# Reading a minibinder's interface, swap by swap

The starting design was an 85-residue helical minibinder, modelled against a bacterial ABM domain-containing protein. Every structure and outcome here is a prediction, with no affinity measurement behind it.

Target sequence: MSITVNLYYSGINGNARKFAEEMENSGTAAAIRNEDGNEKYEYFFPMNDPETVLLIDSWRDQNAIDAHHASPMMTTIAHLRNKYDLHMKVERYVSDTVEVPSSDVKFIRE

Starting binder sequence: GLRPPSPSLQALLNVLREVAEFLKKEGFHRLAFLMEKYIENLIAHFQKKHTEESEKFYEKQAKKYEKKFTGSKESALEVVVPHFY

Computed backbone of the complex, before any changes:
């Protein structure tokens, strides 16, 4: 079952947003999205909290997460988190093995 | 030839190796393995790129982890678990 981790990074002086921008602009986020087993790696900005950034981080299974954690990416990420002095809150979810119920699909517009 | 680690990098590697060895002894083999891979990646990164910013990072991390790790299971987990988030 897929694992989704919501990472809420917070800082001061816009540092969480600067961190997310550097992760994107350096190509680091794109490289993570190309790792085997990555299903999502996207940054979102809360409407009413300018000092928090949400990362939605989804992986096929724990083995894919472990491979990511063993990769050189973690050195880059650790450096950037330290540079921007971020705090984080973590929410971990296991995806339901049932997709959107077939009865609901016809009401979801793409 | 490989460049020997700077003093700040060496301080960081020392504490991370100590935590990794402790984790192995306590049976946290998965976490110890991941910490060992991070150590390898730090060394490889240092060989490729060495800046004043990198040295400040090593020094800050070494001081932080030296304070956190007190030789207990809980303190080892406090070092390693957040590292992977």
């Amino acid at each position: 079952m897929s694992i989704t981790v919501n990472l809420y990074y917070s800082g001061i002086n816009g540092n969480a947003r600067k961190f997310a921008e550097e992760m994107e602009n350096s190509g680091t986020a794109a490289a993570i999205r190309n790792e085997d087993g990555n299903e999502k790696y996207e940054y979102f900005f809360p409407m009413n909290d300018p000092e928090t950034v949400l990362l939605i981080d989804s992986w096929r299974d724990q083995n894919a997460i472990d491979a990511h954690h063993a990769s050189p990416m973690m050195t880059t990420i650790a450096h950037l988190r330290n540079k921007y002095d971020l705090h984080m809150k973590v929410e971990r979810y296991v995806s339901d093995t049932v997709e959107v119920p077939s009865s609901d699909v016809k009401f979801i517009r793409e | 030839g490989l460049r020997p680690p700077s003093p700040s990098l060496q301080a960081l590697l020392n504490v991370l190796r100590e935590v990794a060895e402790f984790l192995k002894k306590e049976g946290f083999h998965r976490l110890a393995f991941l910490m060992e891979k991070y150590i390898e990646n730090l060394i490889a990164h240092f060989q490729k790129k060495h800046t004043e910013e990198s040295e400040k990072f090593y020094e800050k991390q070494a001081k932080k982890y030296e304070k956190k790790f007190t030789g207990s299971k809980e303190s080892a987990l406090e070092v390693v678990v957040p590292h992977f988030y």

The binder's second helix lay along a helical stretch of the target. Its R30 formed a salt bridge with target D66, while L34, K37, Y38, N41 and H45 met residues between target D66 and A78. On the third helix, F57, K60 and Q61 gathered around target N82. At the binder's tail, F84 rested on target H69, and Y85 reached L7, M88 and V90 in the target's strands.

## Trial 1: N41Y

N41Y was predicted to diminish binding. The binder's asparagine had hydrogen-bonded to the backbone of target A70 and S71 and leaned on P72. With tyrosine, no reliable binding arrangement emerged, perhaps because its ring was too large for this spot.

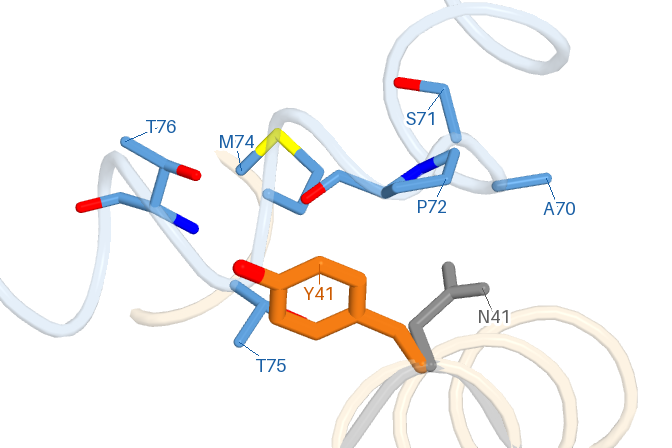
N41Y laid onto the earlier pose, with the old side chain gray, the new one orange, and target residues including A70, S71 and P72 blue. Only one of the repeated predictions is pictured each time, with dashes for its possible hydrogen bonds; some don't hold up in repeat predictions, and the text doesn't count them.

## Trial 2: N41T

N41T came out behind the starting design in the prediction, and the binder's placement was again uncertain. Threonine is polar, but its short, branched side chain may not reach the target backbone as asparagine did.

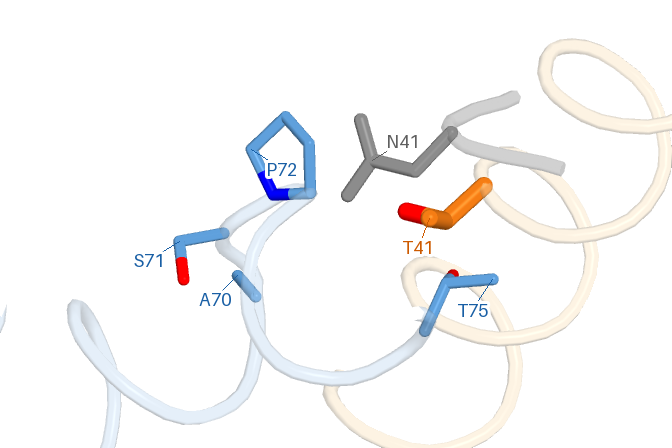
N41T beside target A70, S71, P72 and T75.

## Trial 3: N41H/H45D

N41H/H45D brought a large predicted gain and became the best design so far. Binder H41 kept the hydrogen bond to target A70's backbone and sat against S71 and P72. One turn along the helix, D45 hydrogen-bonded to target T75, which histidine had simply rested against.

Binder L42 also met T75, while K60 traded its hydrogen bond to target N82 for a salt bridge with target D85. The helix may have fitted better around T75, though neither swap can take the credit alone.

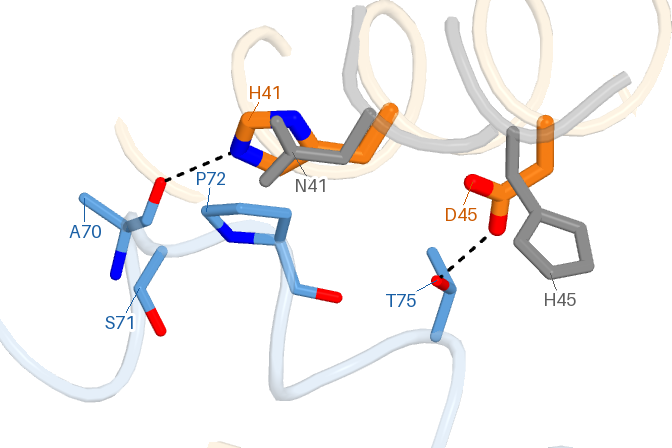
N41H/H45D with target A70, S71, P72 and T75.

## Trial 4: P82E

P82E was predicted to boost binding and was carried forward. The proline, in the binder's fourth helix, had made no lasting target contact, and glutamate only grazed target R81. However, binder H83 gained a backbone hydrogen bond to R81, and K60 bonded to the backbone of target N82. Removing a rigid proline may have let the tail settle.

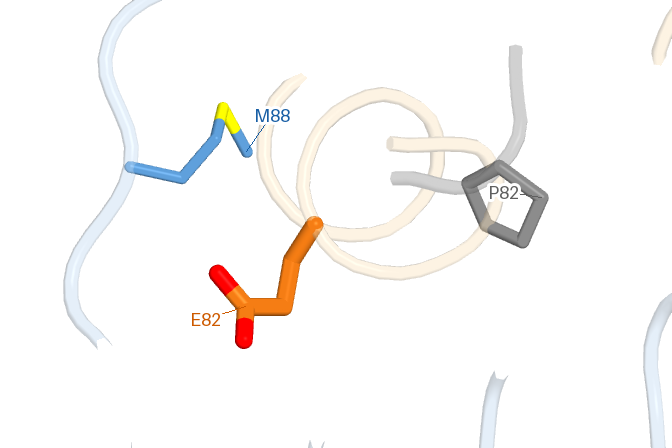
P82E near target M88, with the old binder laid onto the new pose.

## Trial 5: R30G/K60R

R30G/K60R produced a large predicted loss. Binder R30 had paired with target D66, and K60 with target N82, but the variant could not be placed with confidence. Glycine removes the charge and tends to destabilize helices, making it a plausible cause, although the bulkier arginine may have contributed.

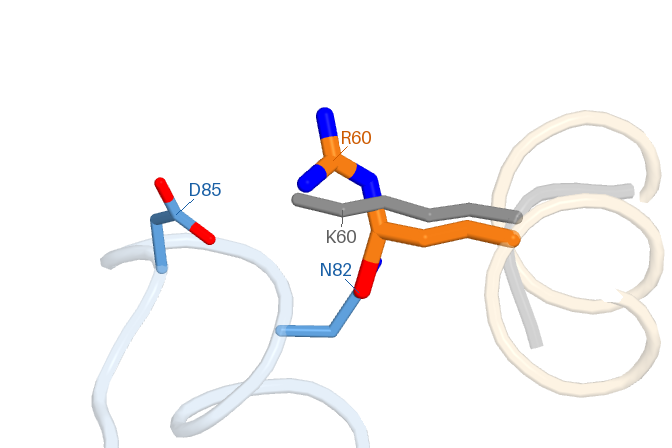
K60R beside target N82 and D85.

## Trial 6: D45L/Y85R

D45L/Y85R fell far behind in the prediction and yielded no dependable complex. Leucine's side chain cannot reproduce the hydrogen bond from binder D45 to target T75. Arginine brings a charge where Y85 had touched a largely hydrophobic patch of target V5, L7, H69, M88 and V90. Either mismatch could have mattered.

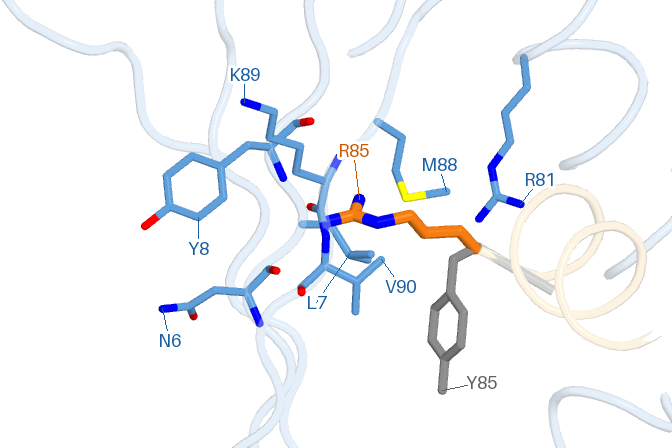
Y85R laid onto the earlier pose near target L7, R81, M88 and V90.

## Trial 7: H83I

H83I came out ahead in the prediction and joined the best design so far. The backbone hydrogen bond from binder position 83 to target R81 disappeared, and isoleucine only brushed target M74 and R81.

The benefit may have come through its neighbours. Binder E82 gained a salt bridge with target R81, while F84 gained a backbone hydrogen bond to target H69 and contact with M74.

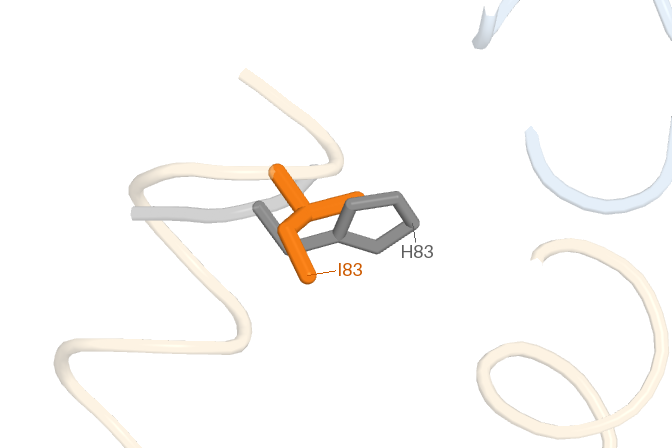
H83I, with no target residue close enough to be drawn.

## Trial 8: H41Y/V81I

H41Y/V81I was predicted to diminish binding sharply. Binder H41 had been hydrogen-bonding to the backbone of target A70 and S71, whereas V81 only skimmed target R81, M88 and V90. The variant had no convincing pose. Tyrosine's earlier result at position 41 makes it the likelier cause, though the swaps were not separated.

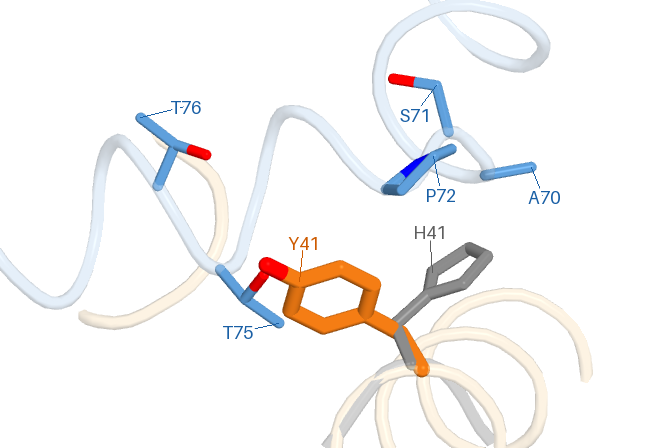
H41Y laid onto the earlier pose near target A70, S71 and P72.

## Trial 9: R30N/Y38L

With R30N/Y38L, the predicted loss was large. Binder N30 offered target D66 a hydrogen bond in place of a salt bridge. L38 scarcely reached target M74 and T75, where tyrosine had rested, and binder Y85 lost contact with target V90. Both shorter side chains seemed to loosen the second helix's hold.

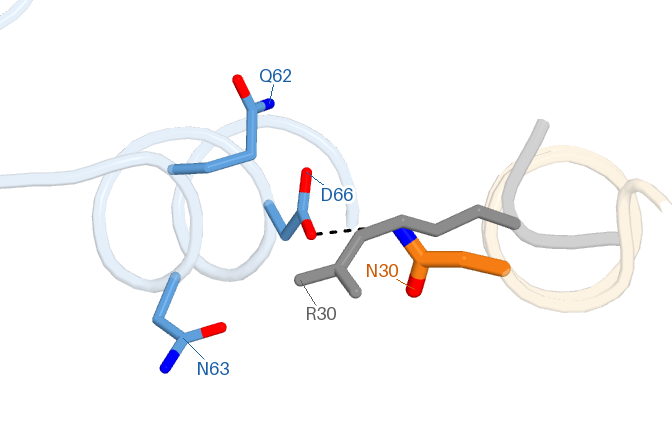
R30N beside target Q62, N63 and D66.

## Trial 10: Y85I

Y85I landed far behind the best design so far in the prediction. The binder's terminal tyrosine had spanned target V5, L7, H69, M88 and V90, with a backbone hydrogen bond to Y9. Isoleucine left the binding arrangement unresolved. Hydrophobicity alone was apparently insufficient, and this patch may need a ring's reach and flat surface.

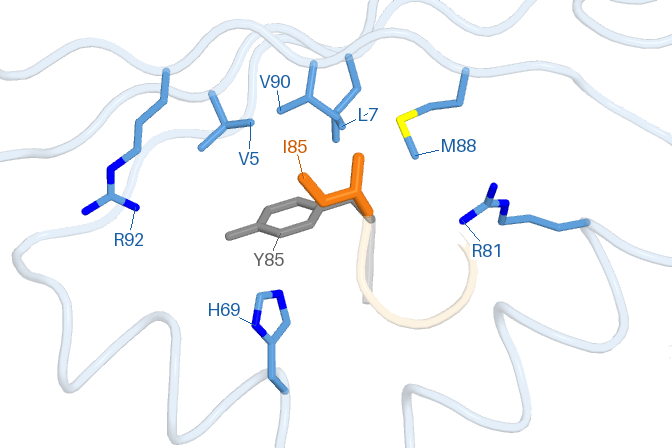
Y85I laid onto the earlier pose among target V5, L7, H69, M88 and V90.

## Trial 11: H41M

A large predicted loss followed H41M. Methionine lay against target A70, S71 and P72 but made neither of histidine's hydrogen bonds, and binder K37 lost touch with A70. New contacts elsewhere, including a salt bridge from binder K60 to target D85, did not compensate. This suggests that position 41 needs to bond to the target backbone as well as fill space.

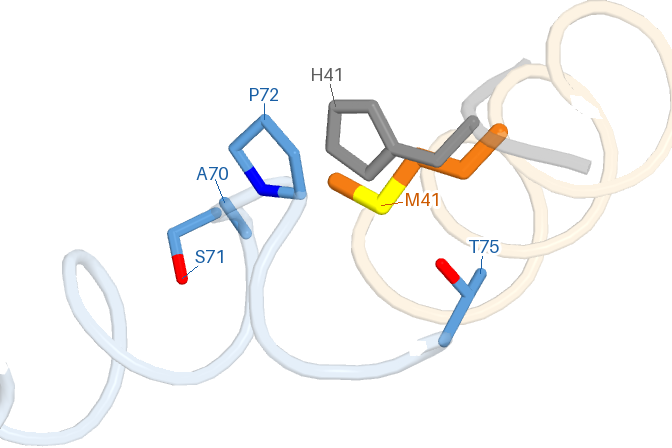
H41M with target A70, S71, P72 and T75.

## Trial 12: V81H/E82D

V81H/E82D left predicted binding about level and was not kept. Binder D82 preserved glutamate's salt bridge and backbone hydrogen bond with target R81, so the shorter acid appeared sufficient. Binder H81, like the valine before it, made only glancing contact, now with target M88 alone.

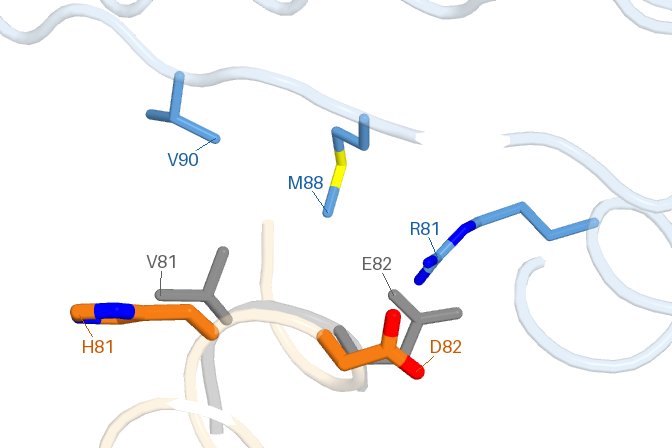
V81H/E82D near target R81, M88 and V90.

## Trial 13: V81R

V81R made little difference to the prediction, so valine stayed. The binder's new arginine only grazed target M88, consistent with a tolerant position at the interface's edge. Binder E82 lost its salt bridge with target R81, suggesting that this pairing was dispensable.

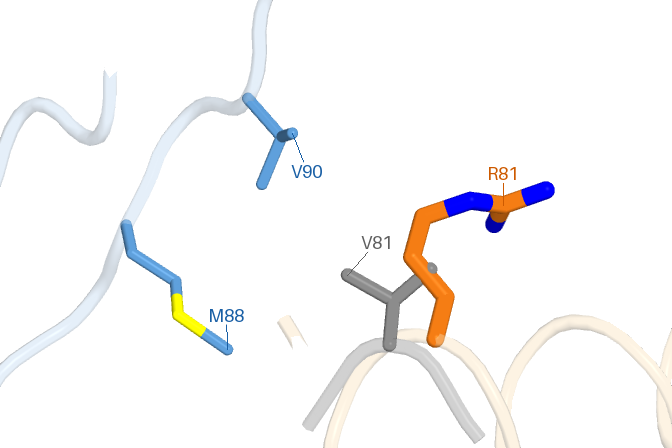
V81R beside target M88 and V90.

## Trial 14: F57Y/Q61R

F57Y/Q61R came out behind in the prediction. On the binder's third helix, Y57 retained phenylalanine's contacts with target H79 and N82 but lost A78. R61 still hydrogen-bonded to N82 and also pressed against it.

In the tail, binder I83 gained a backbone hydrogen bond to target R81, but E82 lost its salt bridge and Y85 parted from target V90. The larger side chains may have shifted the binder's seating.

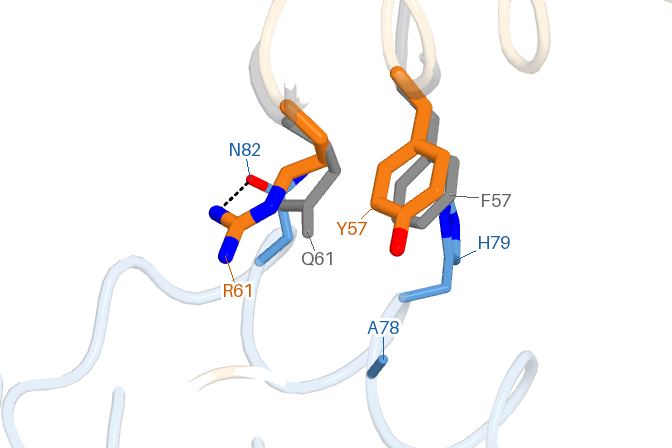
F57Y/Q61R with target A78, H79 and N82.

## Trial 15: R30K/Y38R

R30K/Y38R was predicted to diminish binding greatly. Binder K30 preserved the salt bridge with target D66, while R38 kept target M74 but lost T75. Binder L42 and D45 also let go of T75, and Q61 lost its hydrogen bond to target N82. That pattern points toward the swap at 38, without isolating it.

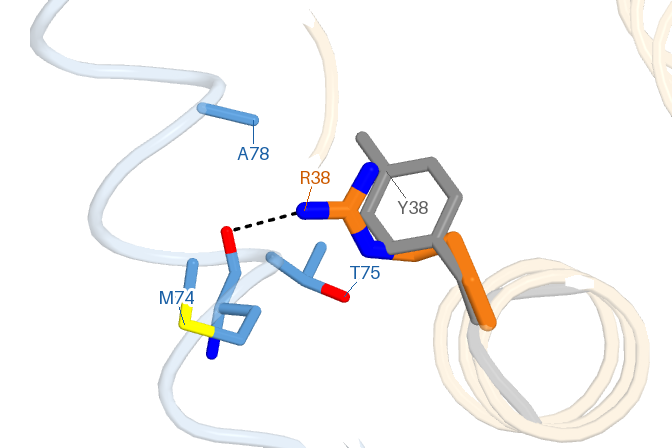
Y38R beside target M74, T75 and A78.

## Trial 16: H41F

H41F gave a large predicted loss, with no trustworthy placement on the target. Phenylalanine is aromatic like histidine, but it is larger and lacks ring nitrogens. It probably suffered from being unable to hydrogen-bond to target A70 and S71.

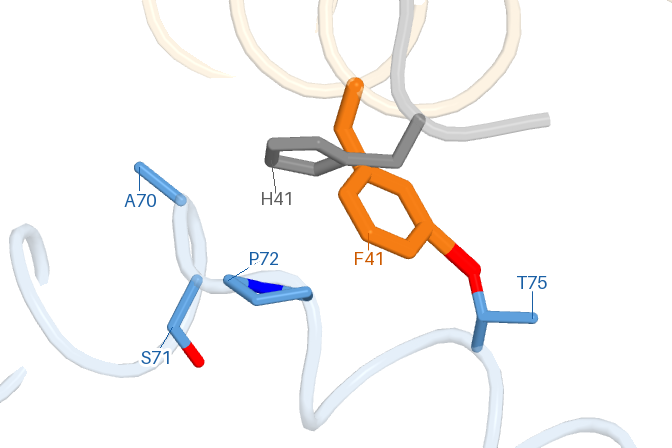
H41F near target A70, S71, P72 and T75.

## Trial 17: K37A/I83Q

The prediction put K37A/I83Q far behind, and its pose was uncertain. Binder K37 had rested on target A70, while I83 had only brushed target M74 and R81. Those modest contacts do not readily explain so large a loss.

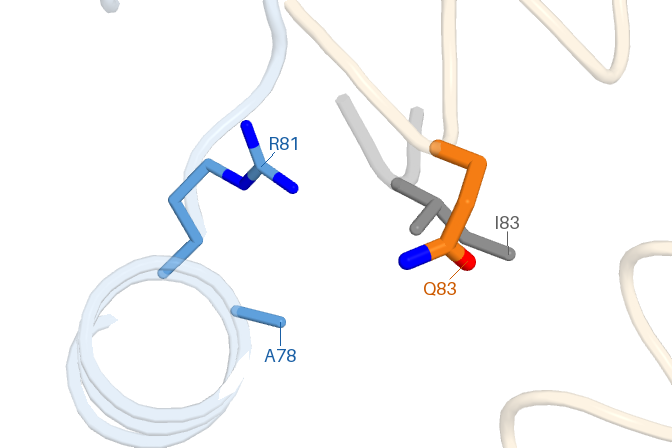
I83Q beside target A78 and R81.

## Trial 18: D45P/E82N

D45P/E82N led to a steep predicted loss. Binder P45 gave up the hydrogen bond to target T75 and may have distorted the second helix. Binder N82 kept the backbone hydrogen bond to target R81 and touched M88, but lost the salt bridge. An added backbone hydrogen bond from binder I83 to target R81 did not offset these changes.

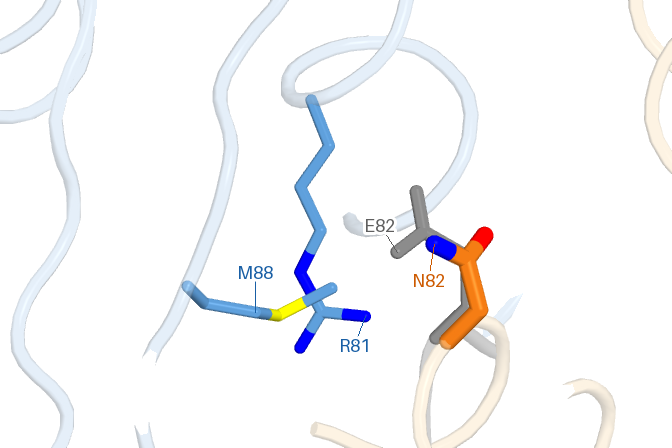
E82N with target R81 and M88.

## What this target wants from a binder

The best design overall came from trial 7. It carried N41H/H45D/P82E/H83I and finished far ahead of the start in the prediction, with a confidently modelled interface.

Final binder sequence: GLRPPSPSLQALLNVLREVAEFLKKEGFHRLAFLMEKYIEHLIADFQKKHTEESEKFYEKQAKKYEKKFTGSKESALEVVVEIFY

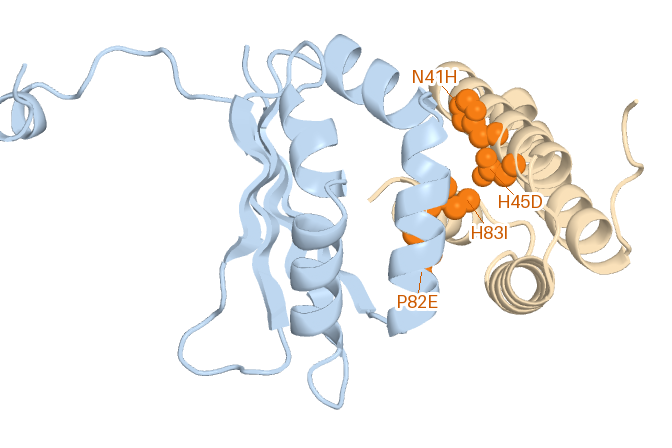
The final complex, with the target pale blue, the binder pale orange, and side chains that differ from the start as orange spheres.

Along the binder's second helix, the predictions favor a positive charge at 30 facing target D66, and a side chain at 41 that can hydrogen-bond to the backbone of target A70 and S71. Histidine served best there, introduced together with D45, which joined Y38 and L42 around target T75. Binder L34 and K37 supplied packing near target A70, while F57, K60 and Q61 held the region around target N82. Most of these preferences rest on paired swaps or contacts alone.

At the binder's tail, the predictions favor tyrosine at 85 against the target's hydrophobic strands, with neighbouring F84 on target H69 and M74. They prefer an acid over proline at 82 and isoleucine over histidine at 83, while binder position 81 appears tolerant.

The clearest things to avoid are tyrosine, phenylalanine, methionine or threonine at 41, and loss of the ring at 85. The paired swaps also argue against removing the charge at 30, the ring at 38 or the hydrogen-bonding side chain at 45.